Biochemist: An aspartate on a loop of our target, an acyl-CoA thioesterase, meets a tyrosine, a tryptophan and an arginine of the starting nanobody.

Target: MNTFTKNIVVTQNNLDQLNHVNNVQYVQWVQDIAEQHWYKETTEAIRSTYFWVMINHYIEYKKEAKLGETIIVTTYVKETKGVKSTRIVEFSNLEDTLLAKSTTQWCFIDAKSKRPIRIPKDIAQIFS

Starting nanobody: EVQLVESGGGLVQAGGSLRLSCVASGIDVFGHIFAWYRQPPGNERDWVATIVFDLTAEADSVKGRFTVSRDNAKNTLYLQMNSLEPEDTATYYCWDRTGRIWGQGTLVTVSS

Folding the sequences together gives this model.
Amino acid sequence: MNTFTKNIVVTQNNLDQLNHVNNVQYVQWVQDIAEQHWYKETTEAIRSTYFWVMINHYIEYKKEAKLGETIIVTTYVKETKGVKSTRIVEFSNLEDTLLAKSTTQWCFIDAKSKRPIRIPKDIAQIFS
Amino acid sequence: EVQLVESGGGLVQAGGSLRLSCVASGIDVFGHIFAWYRQPPGNERDWVATIVFDLTAEADSVKGRFTVSRDNAKNTLYLQMNSLEPEDTATYYCWDRTGRIWGQGTLVTVSS
């Protein structure tokens, strides 16, 4: 399974009024890491030919994170079916504790036609 | 396909040291989130230490005595255990959180 991992140190700009990481901030980080993983694994030619549109986003918030904490963000594609891909993003701390978990569905779009197309086998294999 | 093999456990007297190894195959250990867990006899598994990239953390109960590290060239994770106490007696497991794979465990027995 192709996984992508990064770390984030929580800063003041990430916090809500209760001094915990803002729930919306996690949503932005989900978008960021999905894009980063796509860019890491693909060429400019692929990215000019295809793009993804998010269809839906389910996120669970398990434990708060505070200023100065290190969050480890891990993402992978759980399933690819036809024109759609299901991506998981997990946020954990250094004590191996889950902070939040996101499930997103993405539709694969041909950049020229602007229509959904079946995910090519070579693209699906990159993320399997 | 993907496999973690722990070694380095054994019988040691209190105050002694051991170094546990976890050799990974089928994956590149850099970029994976690895942890050491231990299971004392008759108890649940407890988190001991985590390593990801150059970041490490150890449980309060072992802080200052245990150090987790990684050798990328050997595709191996280590747990250096110093100043061992009888309460450290447990089966120690290597956990690849990223790959969701446990090792088989290695027994550490600390005698008084």

How should I read the site?

Structural biologist: That aspartate is target D96, on a loop with L94 and E95, beside strands carrying T5, I72 and E90. Numbering is sequential along each chain, with no antibody scheme. All structures and binding effects here are computed, not measured.

Biochemist: Binder L55, in CDR2, rests against target N7. Would L55I make a stronger or weaker binder?

Structural biologist: Weaker, by prediction, so we keep the starting design. Isoleucine still meets target N7 and adds L94, so the contacts don't explain the drop. Branching next to the backbone may suit this position poorly.

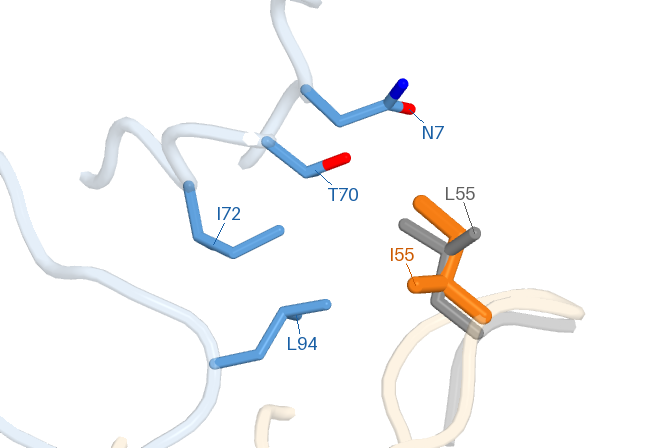
L55I near target N7, T70, I72 and L94, with the old side chain gray, the new one orange and target residues blue. Each close-up shows one of several predicted models, with close polar atoms joined by dashes; only those that persist from model to model count as bonds in the text.

Biochemist: Binder G31 hydrogen-bonds through its backbone to target T5, A57 lies against target L94, and R100 forms a salt bridge with target E90. Is G31L/A57L/R100L worth pursuing?

Structural biologist: No, it is predicted to bind far worse, with no reliable placement on the target. Leucine cannot make the salt bridge, and two small residues become bulky, but these effects can't be separated.

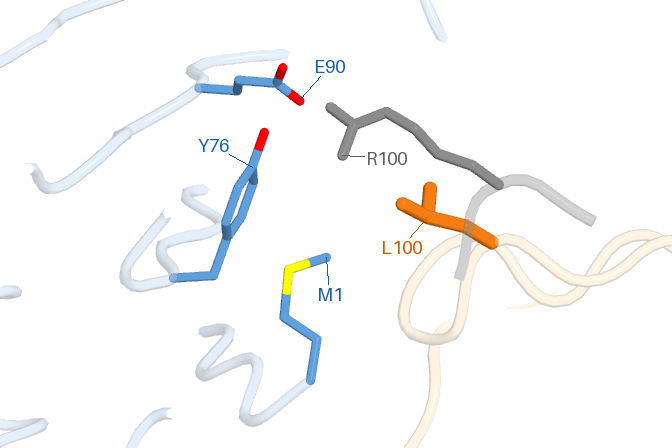
R100L with target M1, Y76 and E90.

Biochemist: In CDR2, F53 lies against target T5 and K6, while T56 grazes target L94. Does F53W/T56I/R100W, which also replaces that CDR3 arginine, favor or disfavor complex formation?

Structural biologist: It strongly disfavors it in the prediction, and no convincing complex emerges. The larger ring at 53 may not fit, or the lost charge at 100 may matter.

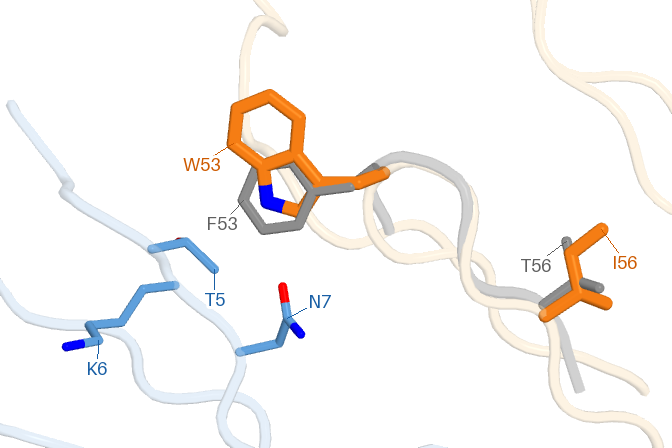
F53W and T56I, laid onto the earlier design's pose, near target T5, K6 and N7.

Biochemist: H32, in CDR1, only brushes target T3. Summarize the binding consequence of H32T/F53T/T56L, which changes those two CDR2 residues as well.

Structural biologist: Greatly reduced predicted binding, with no dependable pose. Binder R100 is intact here, so I suspect the missing phenylalanine ring, the only substantial contact among the three.

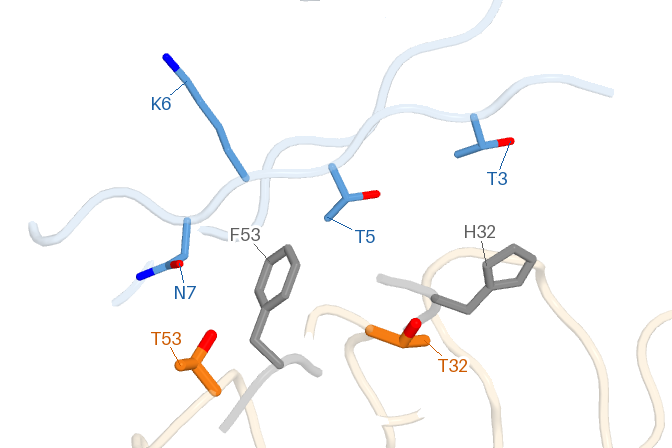
F53T and H32T with target T3, T5, K6 and N7.

Biochemist: Binder T50 touches target L94 and hydrogen-bonds to its backbone, T98 sits against target T3, and G31 has its bond to T5. Is G31E/T50V/T98I stronger or weaker?

Structural biologist: Much weaker, as modelled. Binder V50 and I98 keep the packing, but valine has no hydroxyl for the bond, and E31 makes no lasting contact. Binder Y37 also loses target D96, and I33 loses I72. New hydrogen bonds from binder R97 apparently don't compensate.

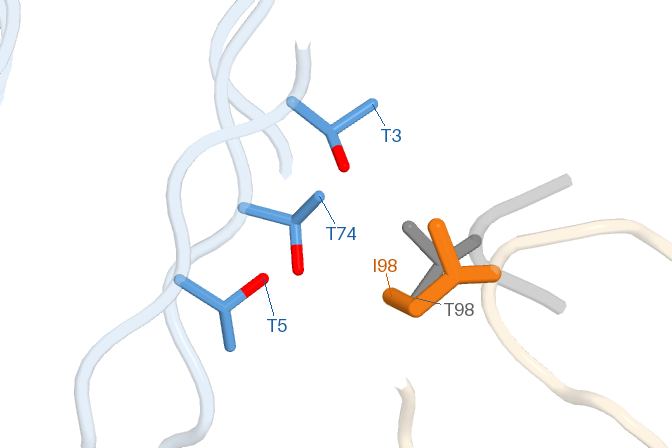
T98I with target T3, T5 and T74.

Biochemist: I33, in CDR1, nestles against target T5 and I72. Is I33L worth pursuing?

Structural biologist: Yes, it is predicted to bind better and becomes the best design so far. Leucine keeps target I72 and trades T5 for D96. Binder A35 and R97 also settle against D96, and L55 reaches target L94. Moving the branch outward probably lets the surfaces fit more closely.

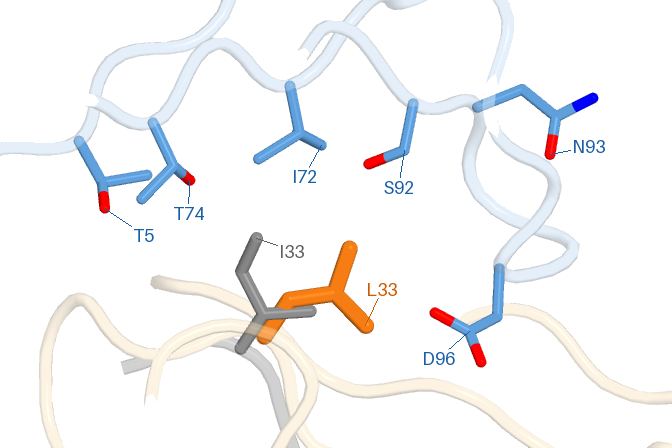
I33L with target T5, I72, T74, S92, N93 and D96.

Biochemist: Binder L33 now touches target I72 and D96, F53 covers T5 and K6, and L55 spans N7 and L94. Does L33A/F53Y/L55Y favor the complex?

Structural biologist: The prediction heavily disfavors it, and the nanobody shifts. Binder A33 and Y53 only skim the target, and G31 loses its bond to T5, although Y55 hydrogen-bonds to target T70. Alanine may leave a gap over I72, but either tyrosine could also contribute.

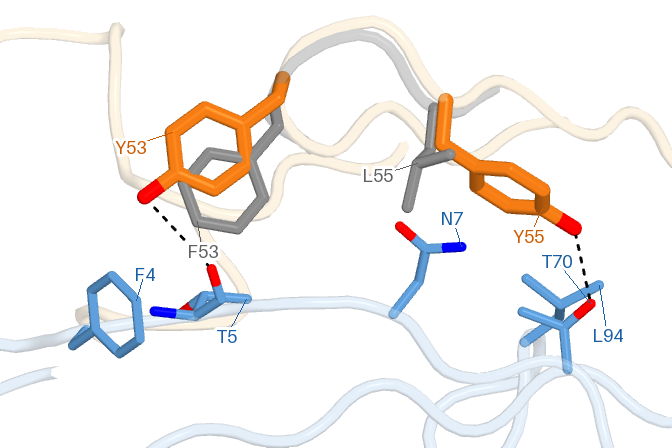
L55Y and F53Y, with the old binder laid onto the new pose, near target F4, T5, N7, T70 and L94.

Biochemist: What does G31S/A57V/T98G do to binding? The old residues meet target T5, L94 and T3, respectively.

Structural biologist: Predicted binding is about unaltered, so we stay with I33L alone. Binder S31 keeps the backbone bond to T5, V57 still rests on L94, and G98 bonds to T3 through its backbone. These positions seem to tolerate modest side chains.

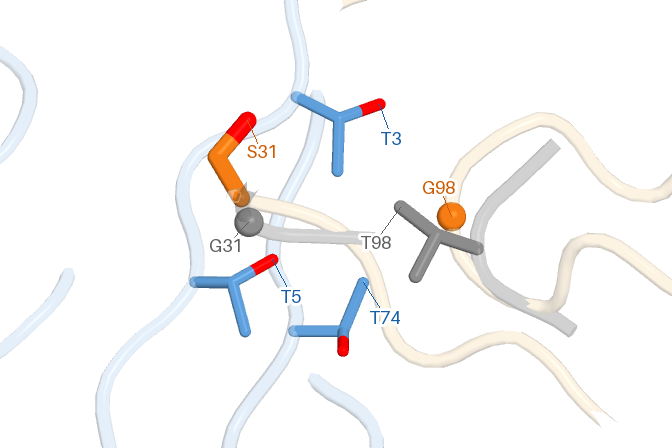
T98G and G31S with target T3, T5 and T74.

Biochemist: Binder R97 forms salt bridges with target E90 and D96. R100 pairs with E90 and bonds to target Y76, though close to the positive K101, and T98 touches T3. Stronger or weaker with R97N/T98I/R100S?

Structural biologist: Far weaker in the prediction, with no trustworthy pose. Both positive charges facing the target's acidic pair are gone, which is the likeliest cause, though T98I may contribute.

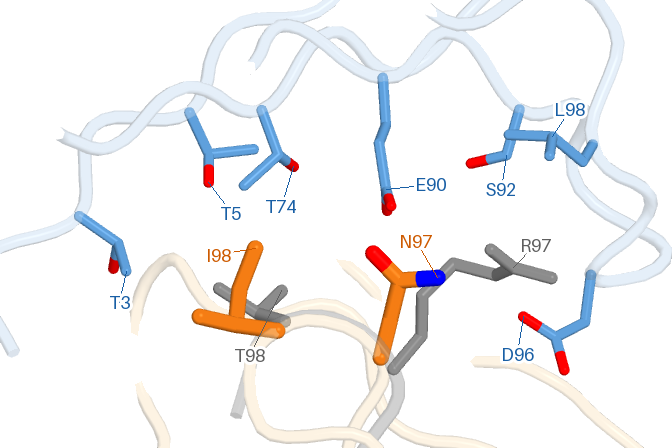
R97N and T98I, laid onto the earlier design's pose, near target T3, T5, T74, E90, S92, D96 and L98.

Biochemist: Binder H32 makes only glancing contact with target T3. Is H32N worth pursuing by itself?

Structural biologist: No, it is expected to bind worse. Asparagine hydrogen-bonds to T3 and binder R97 gains target S92, while binder A35 loses D96. A bond to an exposed threonine may gain little over bonding to water, but the contacts don't clearly explain the loss.

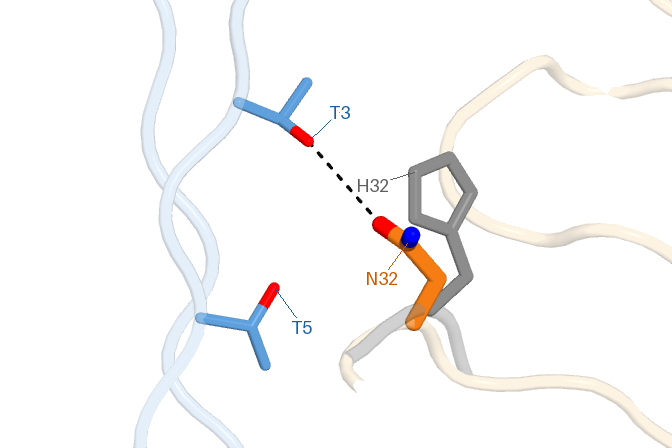
H32N with target T3 and T5.

Biochemist: W95, in CDR3, hydrogen-bonds to target D96. Is the complex favored or disfavored by W95N?

Structural biologist: Disfavored, computationally. Asparagine makes no persistent contact. Binder L33 and A35 lose D96, although W47 gains it, and G31 loses T5. The shorter side chain probably cannot reach the aspartate or support its neighbors as the indole ring does.

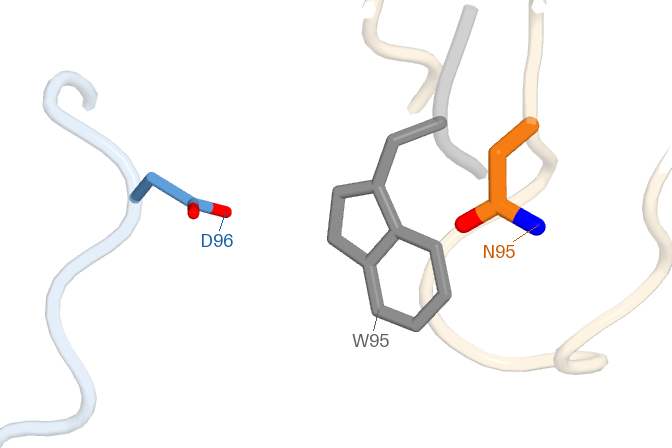
W95N with target D96.

Biochemist: Binder H32 grazes target T3, T98 rests on it, and G99 has no stable contact. Sum up the effect of H32N/T98A/G99R.

Structural biologist: Enhanced predicted binding, making this mutant, which retains I33L, the best design so far. Binder R99 lies along target M1 and hydrogen-bonds to its backbone and to T3. Binder N32 also bonds to T3, A98 touches only lightly, and L33 and A35 lose D96. Since H32N alone is unfavorable, the gain seems to need the CDR3 edits. Arginine's reach is a plausible reason, but its effect isn't separated from the alanine's.

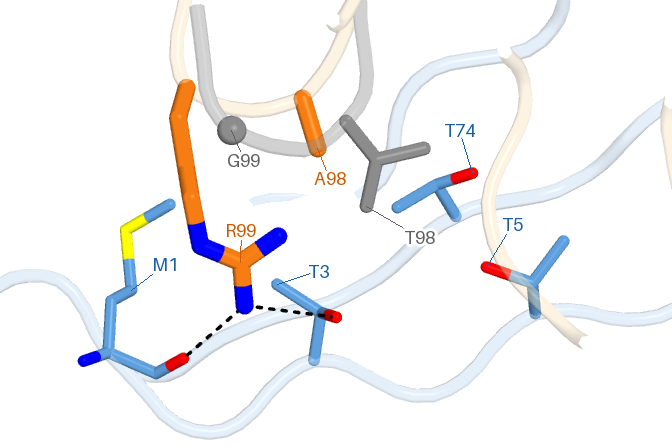
T98A and G99R with target M1, T3, T5 and T74.

Biochemist: F34, in CDR1, has no regular contact with the target. Would F34L be stronger or weaker?

Structural biologist: Neither; the prediction is comparable, and we keep phenylalanine. Leucine makes no regular contact either, so this position probably serves the nanobody's own fold.

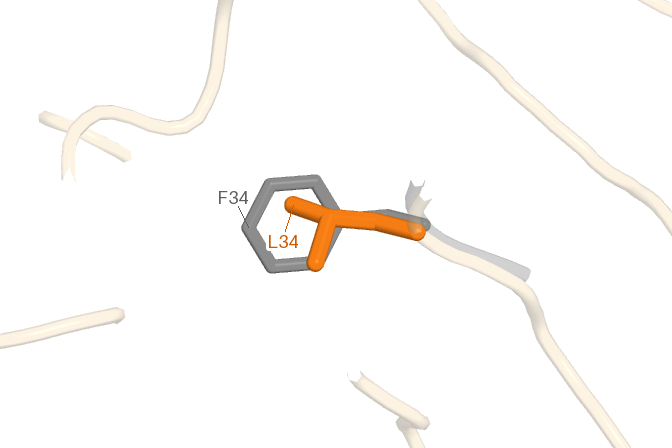
F34L, with no target residue close enough to be drawn.

Biochemist: Binder L55 touches target N7 and L94, A57 touches L94, and R99 holds target M1 and T3. Is L55M/A57N/R99D worth pursuing?

Structural biologist: No, modelled binding is worse. Binder M55 trades target L94 for T70, and N57 adds a bond to the L94 backbone. But D99 hardly reaches M1, and G31 loses T5. Losing the arginine's hydrogen bonds may outweigh the new one.

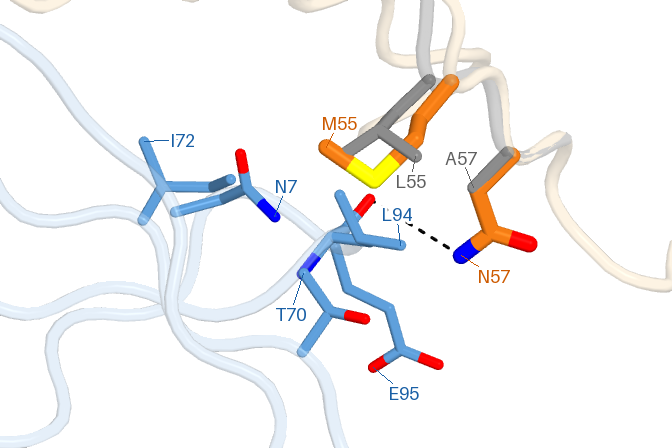
L55M and A57N with target N7, T70, I72, L94 and E95.

Biochemist: Binder F53 covers target T5 and K6, A98 brushes M1, T3, T74 and Y76, and R100 pairs with E90. Does F53W/A98R/R100D favor complex formation?

Structural biologist: It is predicted to disfavor it sharply, leaving no credible pose. Aspartate at 100 would likely repel target E90, and the two larger side chains could crowd the interface.

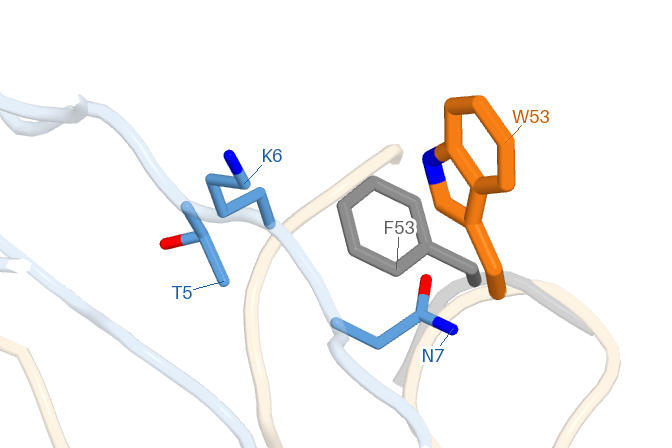
F53W, laid onto the earlier design's pose, near target T5, K6 and N7.

Biochemist: Binder L33 sits on target I72, L55 on N7 and L94, and A57 on L94. What is the consequence of L33F/L55F/A57S?

Structural biologist: Essentially unaltered predicted binding, so it isn't adopted. All three keep their partners, with binder F33 adding target D96 and F55 adding T70. Binder G31 loses its bond to T5, R97 its bond to the D96 backbone, and R99 its packing on M1. Gains and losses may cancel.

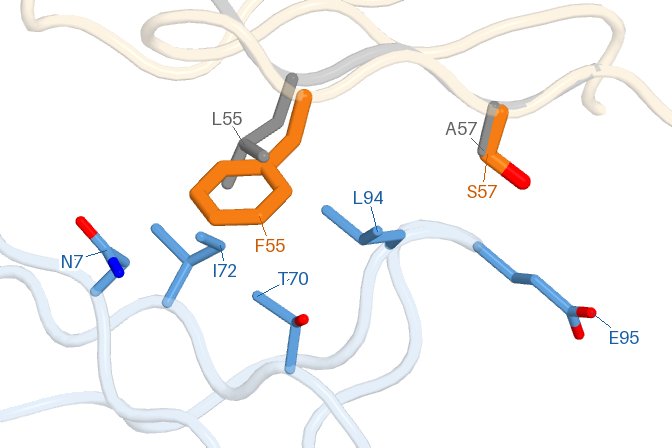
L55F and A57S with target N7, T70, I72, L94 and E95.

Biochemist: Which design comes out best overall?

Structural biologist: The one carrying H32N/I33L/T98A/G99R, predicted with a confident interface to bind far better than the start.

Its sequence: EVQLVESGGGLVQAGGSLRLSCVASGIDVFGNLFAWYRQPPGNERDWVATIVFDLTAEADSVKGRFTVSRDNAKNTLYLQMNSLEPEDTATYYCWDRARRIWGQGTLVTVSS

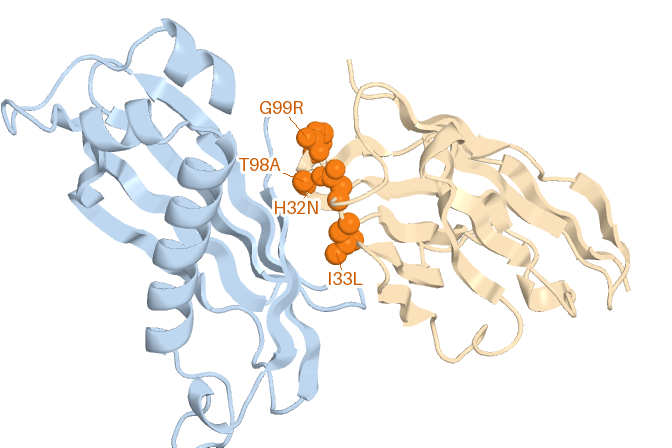
The final complex, with the target pale blue, the binder pale orange and side chains that differ from the start as orange spheres.

Biochemist: So what does this target want from a binder?

Structural biologist: The predictions favor binder R97 and R100 facing target E90, with R97, Y37 and W95 converging on target D96. They favor leucine at binder 33 over target I72, F53 against target T5 and K6, and T50 bonding to the backbone of target L94, with L55 and a modest residue at 57 alongside. Binder 31 does best small, and R99, accompanied by A98 and N32, extends the interface to target M1 and T3.

They argue against L55I, W95N and H32N alone. Every mutant replacing binder F53, R97 or R100, or putting a larger residue than serine at 31, is predicted to bind far worse. Those edits always come with others, so their individual costs remain inferences, but I would avoid them.